Substitutions in a minibinder against ribosomal processing cysteine protease Prp

The target is the ribosomal processing cysteine protease Prp from the Terrabacteria group.

Target sequence: MIKYEFKKVKTIVELTVSGHANYKKHGEDIVCASVSTALILSANLIERMGYIKHIELEVNDGYFYLKVHQSSEVVEQVLINLVETLIELEQQYPKYIKNQKEG

Starting binder sequence: SKTYKIFGEMKDAVLNILDNFLNSKDSPAKAERKALKAIDKTFARLEKAVKKAAGQGDDEEDAKGGLIVVRAIKNLLNTFITSLA

Structure prediction before any mutation:
């Protein structure tokens, strides 16, 4: 199961995504691939656009963490799009992706 | 899976479109129009490829997840290009 959690004050300031979908085997798991592609491309775009110092970022196998240190319109729009994407993916794959309520 | 390979193609296309835009020698307005047109063309092809994969071995459920991501990245890239111009 993939679990995601975000904190929103006025804007989204923190996103944590962890776990594995176990939808299919590695290399065939479109649920894992969908989540990881959205996360990694979003992080790459933030870095490429010169906003990497505005965030804290950790990426490991089965773990993604992003914290906002300095708000900007670019980072805000990326996080809105990313959270909306995770919500849509959860709606499509409700057994494999969950918004974590314990945090 | 074919949808999985399409995500790799999408990553390469995103970086190529962004590089062409950032390194463009055209006016800012022309560079933006070219980038937005490239995004539309590329992502129409990627969506079609994801839908075709569902008919050729990937099931329809995989294609739905694939389309969600392809559309999300298209929207993200459009937002960046228009905010940079």
């Amino acid at each position: 199961m993939i679990k995601y959690e975000f904190k929103k004050v006025k804007t989204i300031v923190e996103l944590t995504v962890s776990g594995h979908a176990n939808y299919k085997k590695h290399g065939e798991d479109i649920v894992c691939a969908s989540v990881s592609t959205a996360l990694i491309l979003s992080a790459n775009l933030i870095e490429r656009m010169g906003y990497i110092k505005h965030i804290e970022l950790e990426v490991n196998d089965g773990y993604f963490y992003l914290k906002v240190h300095q708000s900007s319109e670019v980072v805000e729009q990326v996080l809105i799009n990313l959270v909306e994407t995770l919500i849509e993916l959860e709606q499509q794959y409700p057994k494999y992706i969950k918004n974590q309520k314990e945090g | 899976s074919k949808t999985y390979k399409i995500f790799g193609e999408m990553k390469d296309a995103v970086l190529n479109i962004l590089d062409n835009f950032l390194n463009s020698k055209d006016s800012p307005a022309k560079a933006e129009r070219k980038a937005l047109k490239a995004i539309d063309k590329t992502f129409a092809r990627l969506e079609k490829a994801v839908k075709k994969a569902a008919g050729q071995g990937d099931d329809e459920e995989d294609a739905k997840g694939g389309l969600i991501v392809v559309r999300a990245i298209k929207n993200l890239l459009n937002t960046f290009i228009t905010s940079l111009a």

All structures and outcomes below are computed predictions, and none has been measured.

1. The first candidate adds E61W and A72T to the starting binder, the initial reference. In binder helix 3, E61 hydrogen-bonds to target Q92 and Y93, while A72 rests on target T85 and makes a backbone hydrogen bond with N81. The variant is predicted to engage the target less strongly than the reference does, and is set aside. W61 lies against target Y23, Y93 and Y96, and T72 adds a hydrogen bond to target T85. These added contacts do not explain the decline, and neither substitution can be singled out.

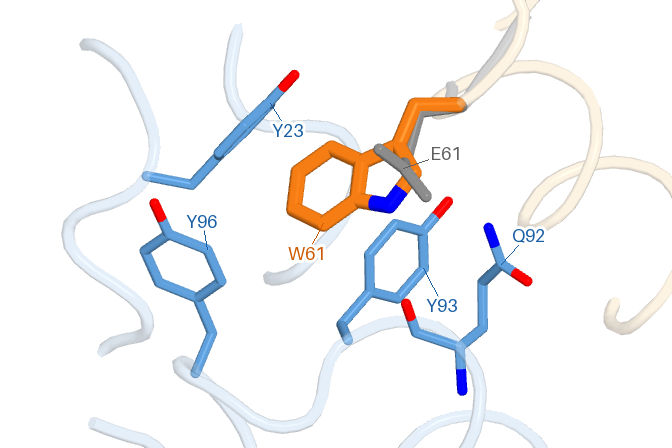
Binder E61W beside target Y23, Q92, Y93 and Y96, with the old side chain in gray, the new one in orange and target residues in blue. These views use one predicted model apiece and draw its polar contacts as dashes; the text counts only contacts that most of the models share.

2. D62E lengthens a helix 3 acid that hydrogen-bonds to target Y23, forms a salt bridge with K24 and touches I30. Predicted binding is essentially unaffected, so the reference stands. E62 keeps the salt bridge and the contact with target I30 but loses the bond to Y23, which suggests that this bond is dispensable.

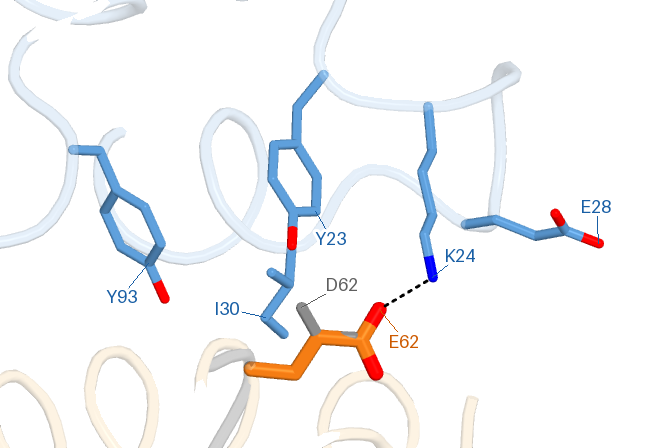
Binder D62E with target Y23, K24, E28, I30 and Y93.

3. V14A and S83L come together. Binder V14, in helix 1, only grazes target L45, and binder S83, near the end of helix 3, has no lasting partner. The variant is a keeper, predicted to bind better, and becomes the reference. A14 sits against target L41, and L83 reaches target E73. Binder L15 also gains contact with target L41 and R48, and binder L18 with target M49. The smaller alanine may let helix 1 settle while leucine extends the packing of helix 3, though their shares are unresolved.

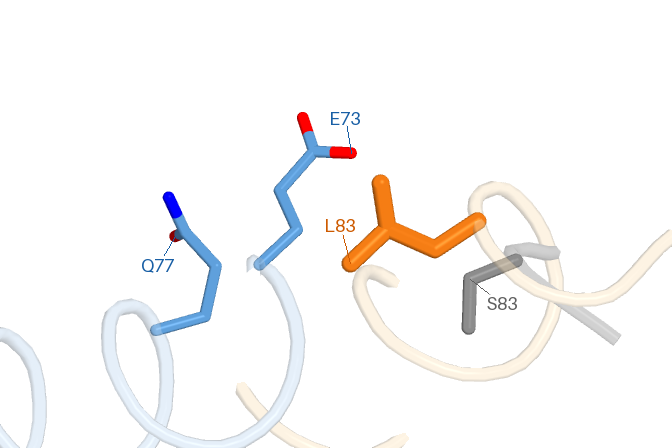
Binder S83L with target E73 and Q77.

4. This candidate combines Y4I, F7L and I73T. In helix 1, Y4 touches target A33, and F7 covers target I30, A33, S34 and T37; in helix 3, I73 meets target L41. Against the target, the variant is predicted to perform better than the reference, and all three substitutions carry forward. I4 spreads across target E28, D29, I30 and A33, while L7 only brushes the surface that F7 covered. T73 retains target L41, and binder L76 regains contact with target L45. The broader fit of I4 is a plausible cause, but it is not isolated.

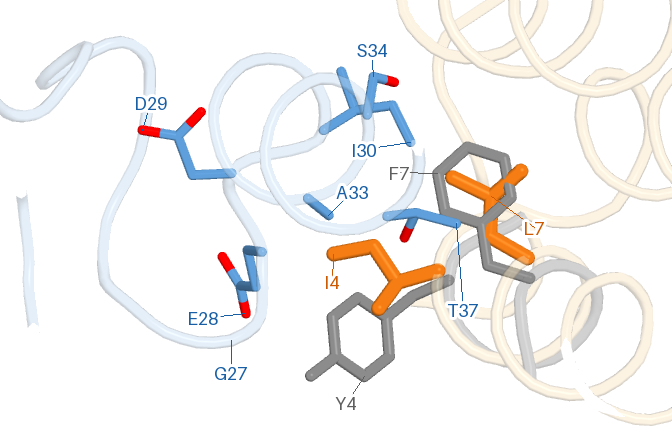
Binder Y4I and F7L with target E28, D29, I30, A33, S34 and T37.

5. K11E and K64R replace a helix 1 lysine lying on target L41 and a helix 3 lysine lying on target Q92. The predicted annotation is affinity-neutral, and neither is retained. Both new side chains keep the same partners, while binder E61 trades its hydrogen bond with target Q92 for one with Y23. The tolerated charge reversal suggests that position 11 contributes mainly through the hydrocarbon part of its side chain.

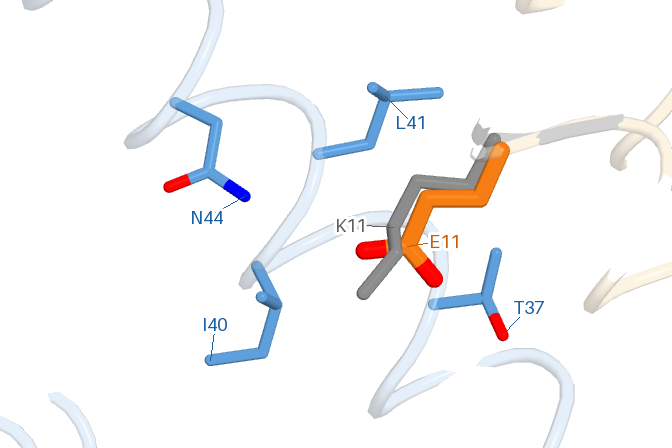
Binder K11E with target T37, I40, L41 and N44.

6. The substitutions are L15T, V69A and L84F. L15, in helix 1, contacts target L41, N44 and R48; in helix 3, V69 contacts target S34 and L89, and L84 meets target M49. The modelled variant engages the target less strongly than the reference does and is discarded. T15 retains only a faint contact with target R48, A69 loses target L89, and F84 stays on target M49. Shortening two hydrophobic side chains probably leaves the interface underfilled, although a cost from F84 cannot be excluded.

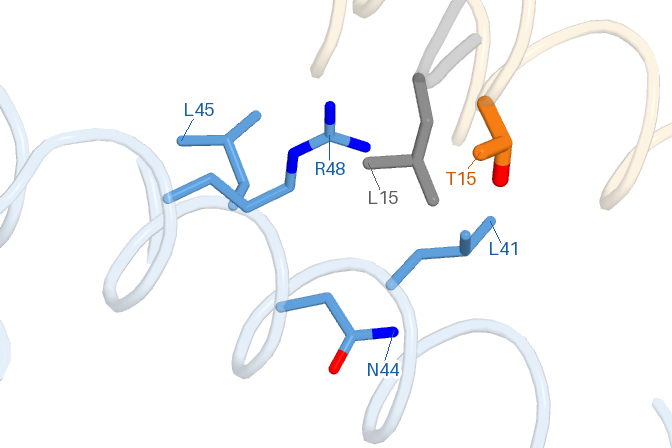
Binder L15T with target L41, N44, L45 and R48.

7. G65A adds a methyl group where helix 3 makes a backbone hydrogen bond with target Y93. Computed binding is about unchanged, and glycine stays. A65 preserves the bond and touches target I30 and Y93, while binder V69 loses target L89. There appears to be room for a methyl, with the new packing perhaps offset by the loss nearby.

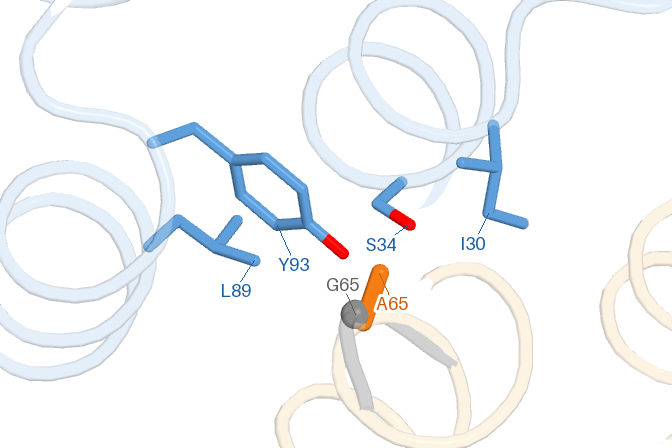
Binder G65A with target I30, S34, L89 and Y93.

8. L7D replaces the helix 1 leucine that skims target I30, A33, S34 and T37. This variant is one to drop, as it is predicted to bind worse. D7 hydrogen-bonds to target T37, and packing shifts elsewhere: some contacts form, but binder I4 loses target A33 and binder L18 loses target M49. The hydrogen bond probably fails to repay the cost of removing water from a carboxylate beside this uncharged patch.

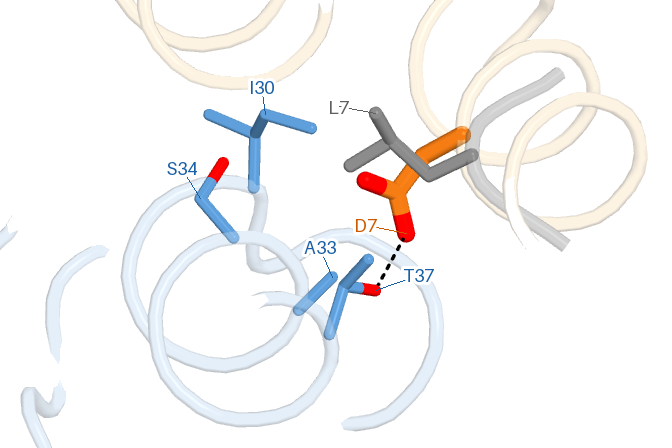
Binder L7D with target I30, A33, S34 and T37.

9. L22F, I68Q and F80L are applied together. L22, in helix 1, lightly touches target R48 and M49. In helix 3, I68 lies on target E88, L89 and Q92, and F80 on target L45, M49, V74 and V78. The variant is expected to perform on par with the reference, which remains in place. F22 settles on target M49, Q68 loses target Q92, and L80 keeps target M49 and V78. The substitutions could each be neutral, or their effects could cancel.

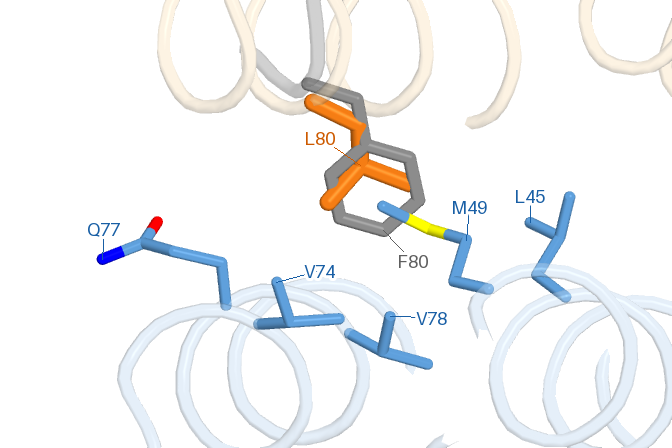
Binder F80L with target L45, M49, V74, Q77 and V78.

10. T3I and I4K alter the start of helix 1, where T3 touches target I30 and I4 spans target E28, D29, I30 and A33. The pair is annotated as affinity-neutral in the prediction and is not adopted. I3 keeps target I30, whereas K4 touches only target A33 and forms no salt bridge with the nearby acids. Either the broad packing of I4 is not essential, or I3 compensates for its loss.

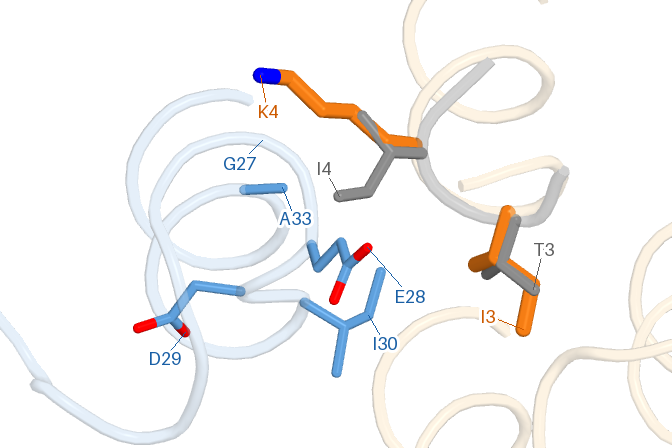
Binder I4K and T3I with target G27, E28, D29, I30 and A33.

11. F80L now appears alone, replacing the helix 3 ring that contacts target L45, M49, V74 and V78. The variant is predicted to engage the target more strongly than the reference does, and takes its place. L80 holds target M49 and V78, while binder L18 gains target L45 and binder L83 gains target Q77. A smaller hydrophobic residue may let its neighbours fit more closely. The result also suggests that L22F, I68Q or both offset this benefit in candidate 9.

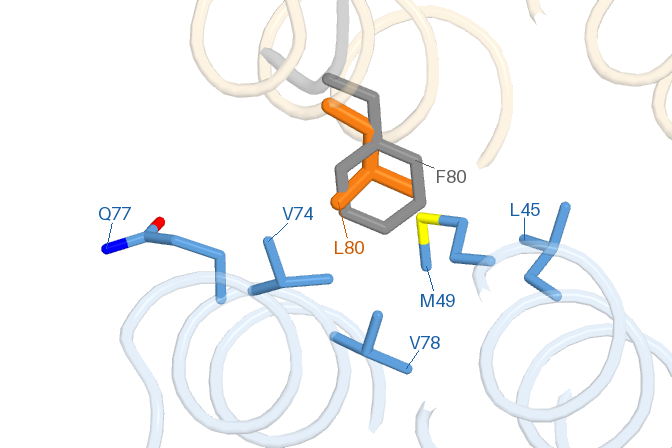
Binder F80L among target L45, M49, V74, Q77 and V78.

12. D59L and L76F change a loop aspartate that forms a salt bridge with target K24 and a helix 3 leucine set against target L45, V78 and N81. With this pair, predicted binding suffers, and the reference is kept. L59 cannot form the salt bridge. F76 keeps the leucine's partners, but binder T73 loses target L41 and binder L80 loses target V78. The missing charge pair, crowding by the ring, or both could be responsible.

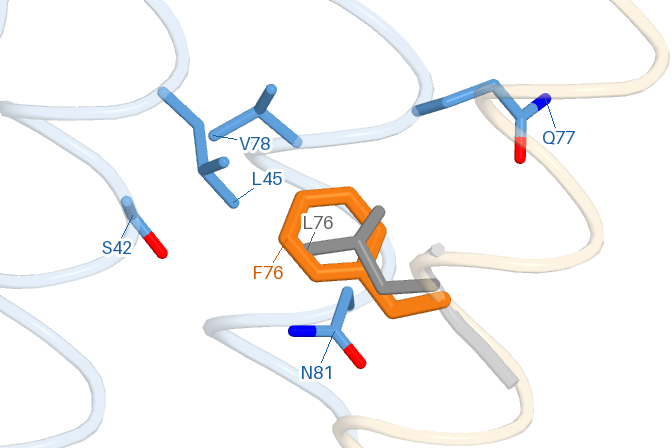
Binder L76F with target S42, L45, Q77, V78 and N81.

13. D59E is paired with G65W. Binder D59 bridges to target K24, and binder G65 makes the backbone hydrogen bond with target Y93. The variant is a drop, with weaker binding expected. W65 contacts target I30, V31, L89, Y93 and I97, but the backbone bond is gone. Binder E59 and D62 both lack the salt bridge to target K24, and binder E61 loses its bonds to target Q92 and Y93. The bulky indole plausibly pries this polar network apart, though D59E may contribute.

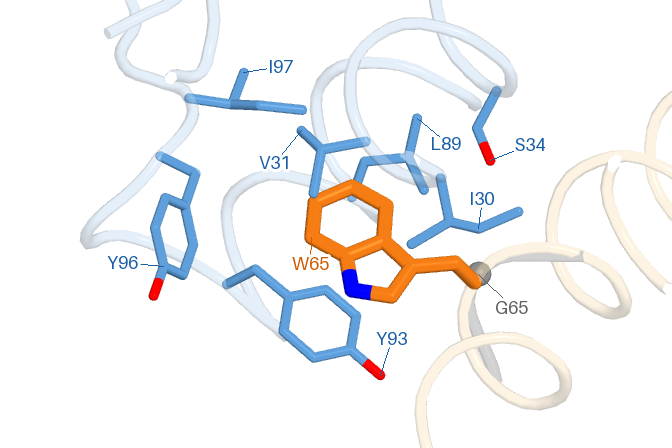
Binder G65W with target I30, V31, L89, Y93 and I97.

14. R33K changes a helix 2 residue with no persistent target contact. In the prediction, the variant performs on par with the reference and is not carried forward. Binder K33 likewise finds no partner, consistent with a charge-preserving change away from the interface.

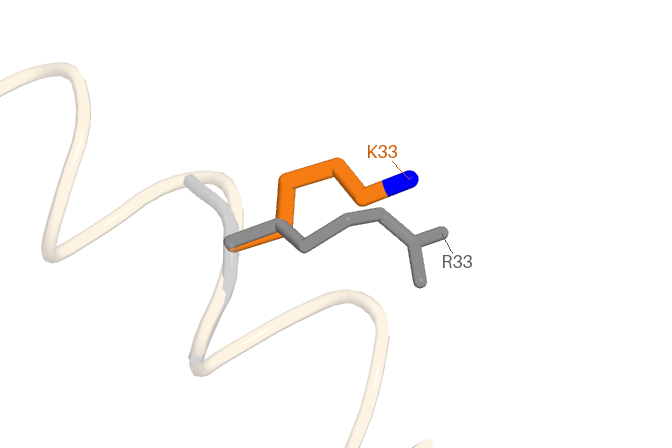
Binder R33K, with no target residue near enough to draw.

15. K64R is tested alone, at the helix 3 lysine resting on target Q92. Its computed annotation is affinity-neutral, so lysine stays. R64 keeps that contact, and binder E61 again switches its hydrogen bond from target Q92 to Y23, as in candidate 5. The two arrangements appear roughly equivalent.

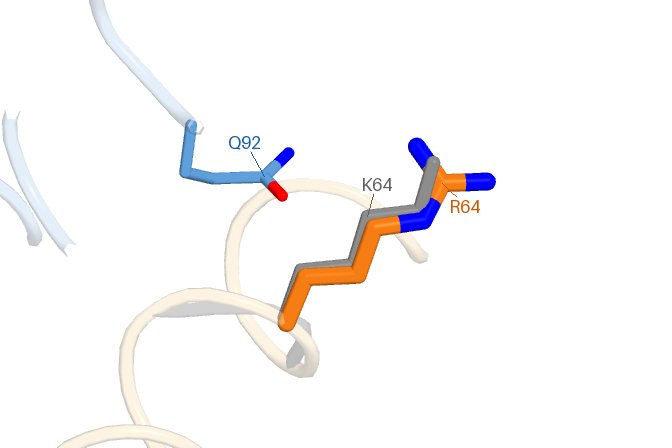
Binder K64R with target Q92.

16. This candidate carries L7K, E61Q and V69A. Binder L7 sits loosely over target I30, A33, S34 and T37, E61 bonds to target Q92 and Y93, and V69 touches target S34 and L89. The variant is predicted to engage the target less strongly than the reference does and is set aside. K7 lies along target I30 and A33 and hydrogen-bonds to S34, Q61 loses the bond to target Q92, and A69 has no stable contact. A partly buried charge and a gap at position 69 are possible causes, neither isolated here.

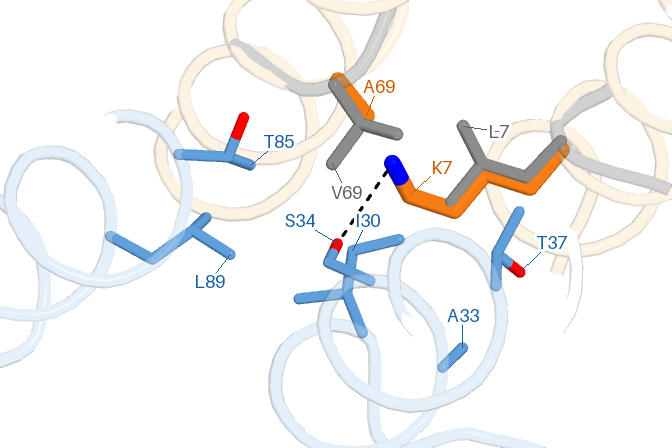
Binder L7K and V69A with target I30, A33, S34, T37, T85 and L89.

17. L7Y and L76P replace the helix 1 leucine near target I30, A33, S34 and T37 and the helix 3 leucine on target L45, V78 and N81. Modelled binding suffers, and the reference stands. Y7 covers its patch and hydrogen-bonds to target S34, while P76 loses target V78 and binder L15 and L18 lose target L45. Proline lacks the amide hydrogen needed for helical bonding, so distortion of helix 3 is a likely reason, although the effect of Y7 alone is unknown.

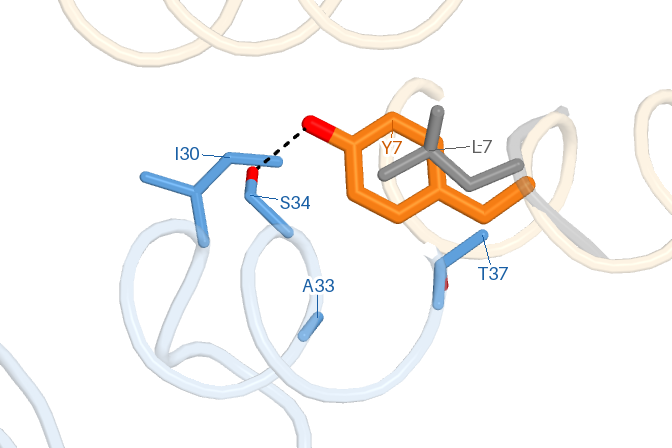
Binder L7Y with target I30, A33, S34 and T37.

18. The substitutions are E32K, D62E and A72P. Binder E32, in helix 2, has no regular target partner; in helix 3, D62 pairs with target K24 and touches I30, and A72 rests on target T85. The variant is a clear drop, predicted to bind far worse. It cannot be placed reliably on the target, so its contacts are unknown. D62E is neutral in candidate 2 and position 32 lies off the interface, which makes a proline in the middle of helix 3 the likeliest cause.

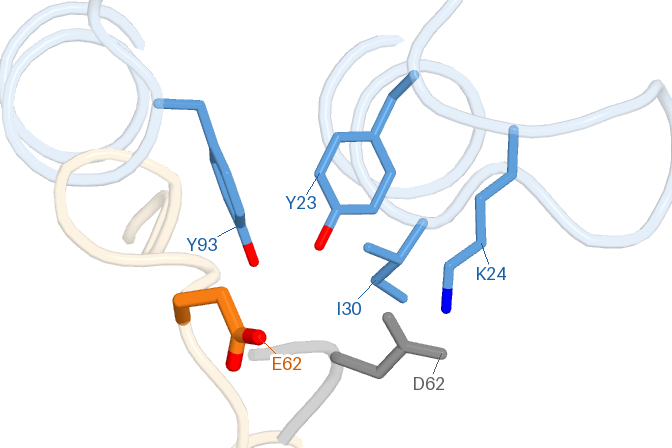
Binder D62E, with the variant overlaid on the reference pose, beside target Y23, K24, I30 and Y93.

The best design overall is candidate 11, which carries Y4I, F7L, V14A, I73T, F80L and S83L. It is predicted to bind far better than the starting binder, and its interface is modelled with confidence.

Final binder sequence: SKTIKILGEMKDAALNILDNFLNSKDSPAKAERKALKAIDKTFARLEKAVKKAAGQGDDEEDAKGGLIVVRATKNLLNTLITLLA

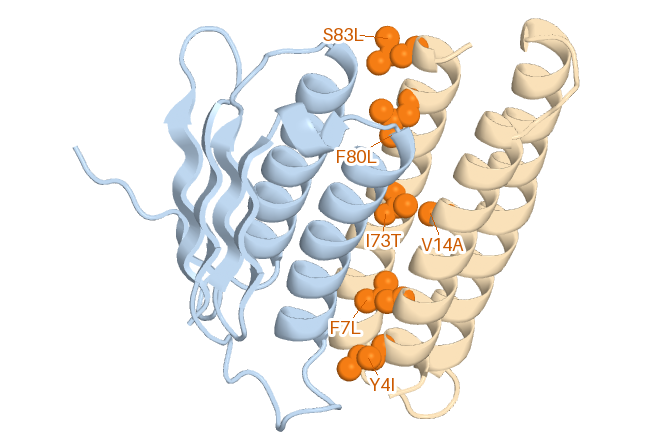
The final complex, with the target in pale blue, the binder in pale orange and side chains that differ from the start as orange spheres.

The predictions favor a binder whose helices 1 and 3 present small to medium hydrophobic side chains. Binder A14, L15, L18, L76, L80 and L84 cover the target surface formed by L41, L45, M49 and V78, and binder L83 extends the contact to target E73 and Q77. Leucine in place of phenylalanine at position 80 is the only gain isolated to one substitution; the others are supported as groups. Further along, binder I4 lies over target I30 and A33, while binder I68, V69 and A72 together cover target T85 and L89.

At the polar edges, the favored design keeps binder D19 opposite target R48, binder D59 and D62 opposite target K24, and binder E61 bonded to target Q92 and Y93. Binder position 65 suits glycine or alanine, position 62 accepts either acid, and position 64 accepts lysine or arginine.

The predictions disfavor aspartate at binder position 7. On the less direct evidence of combined substitutions, they also argue against lysine there, shorter side chains at 15 and 69, large rings at 65 and 76, and proline within helix 3. Added contacts alone are a poor guide, since the favored side chains are those that fit while leaving the neighbouring packing and salt bridges largely intact.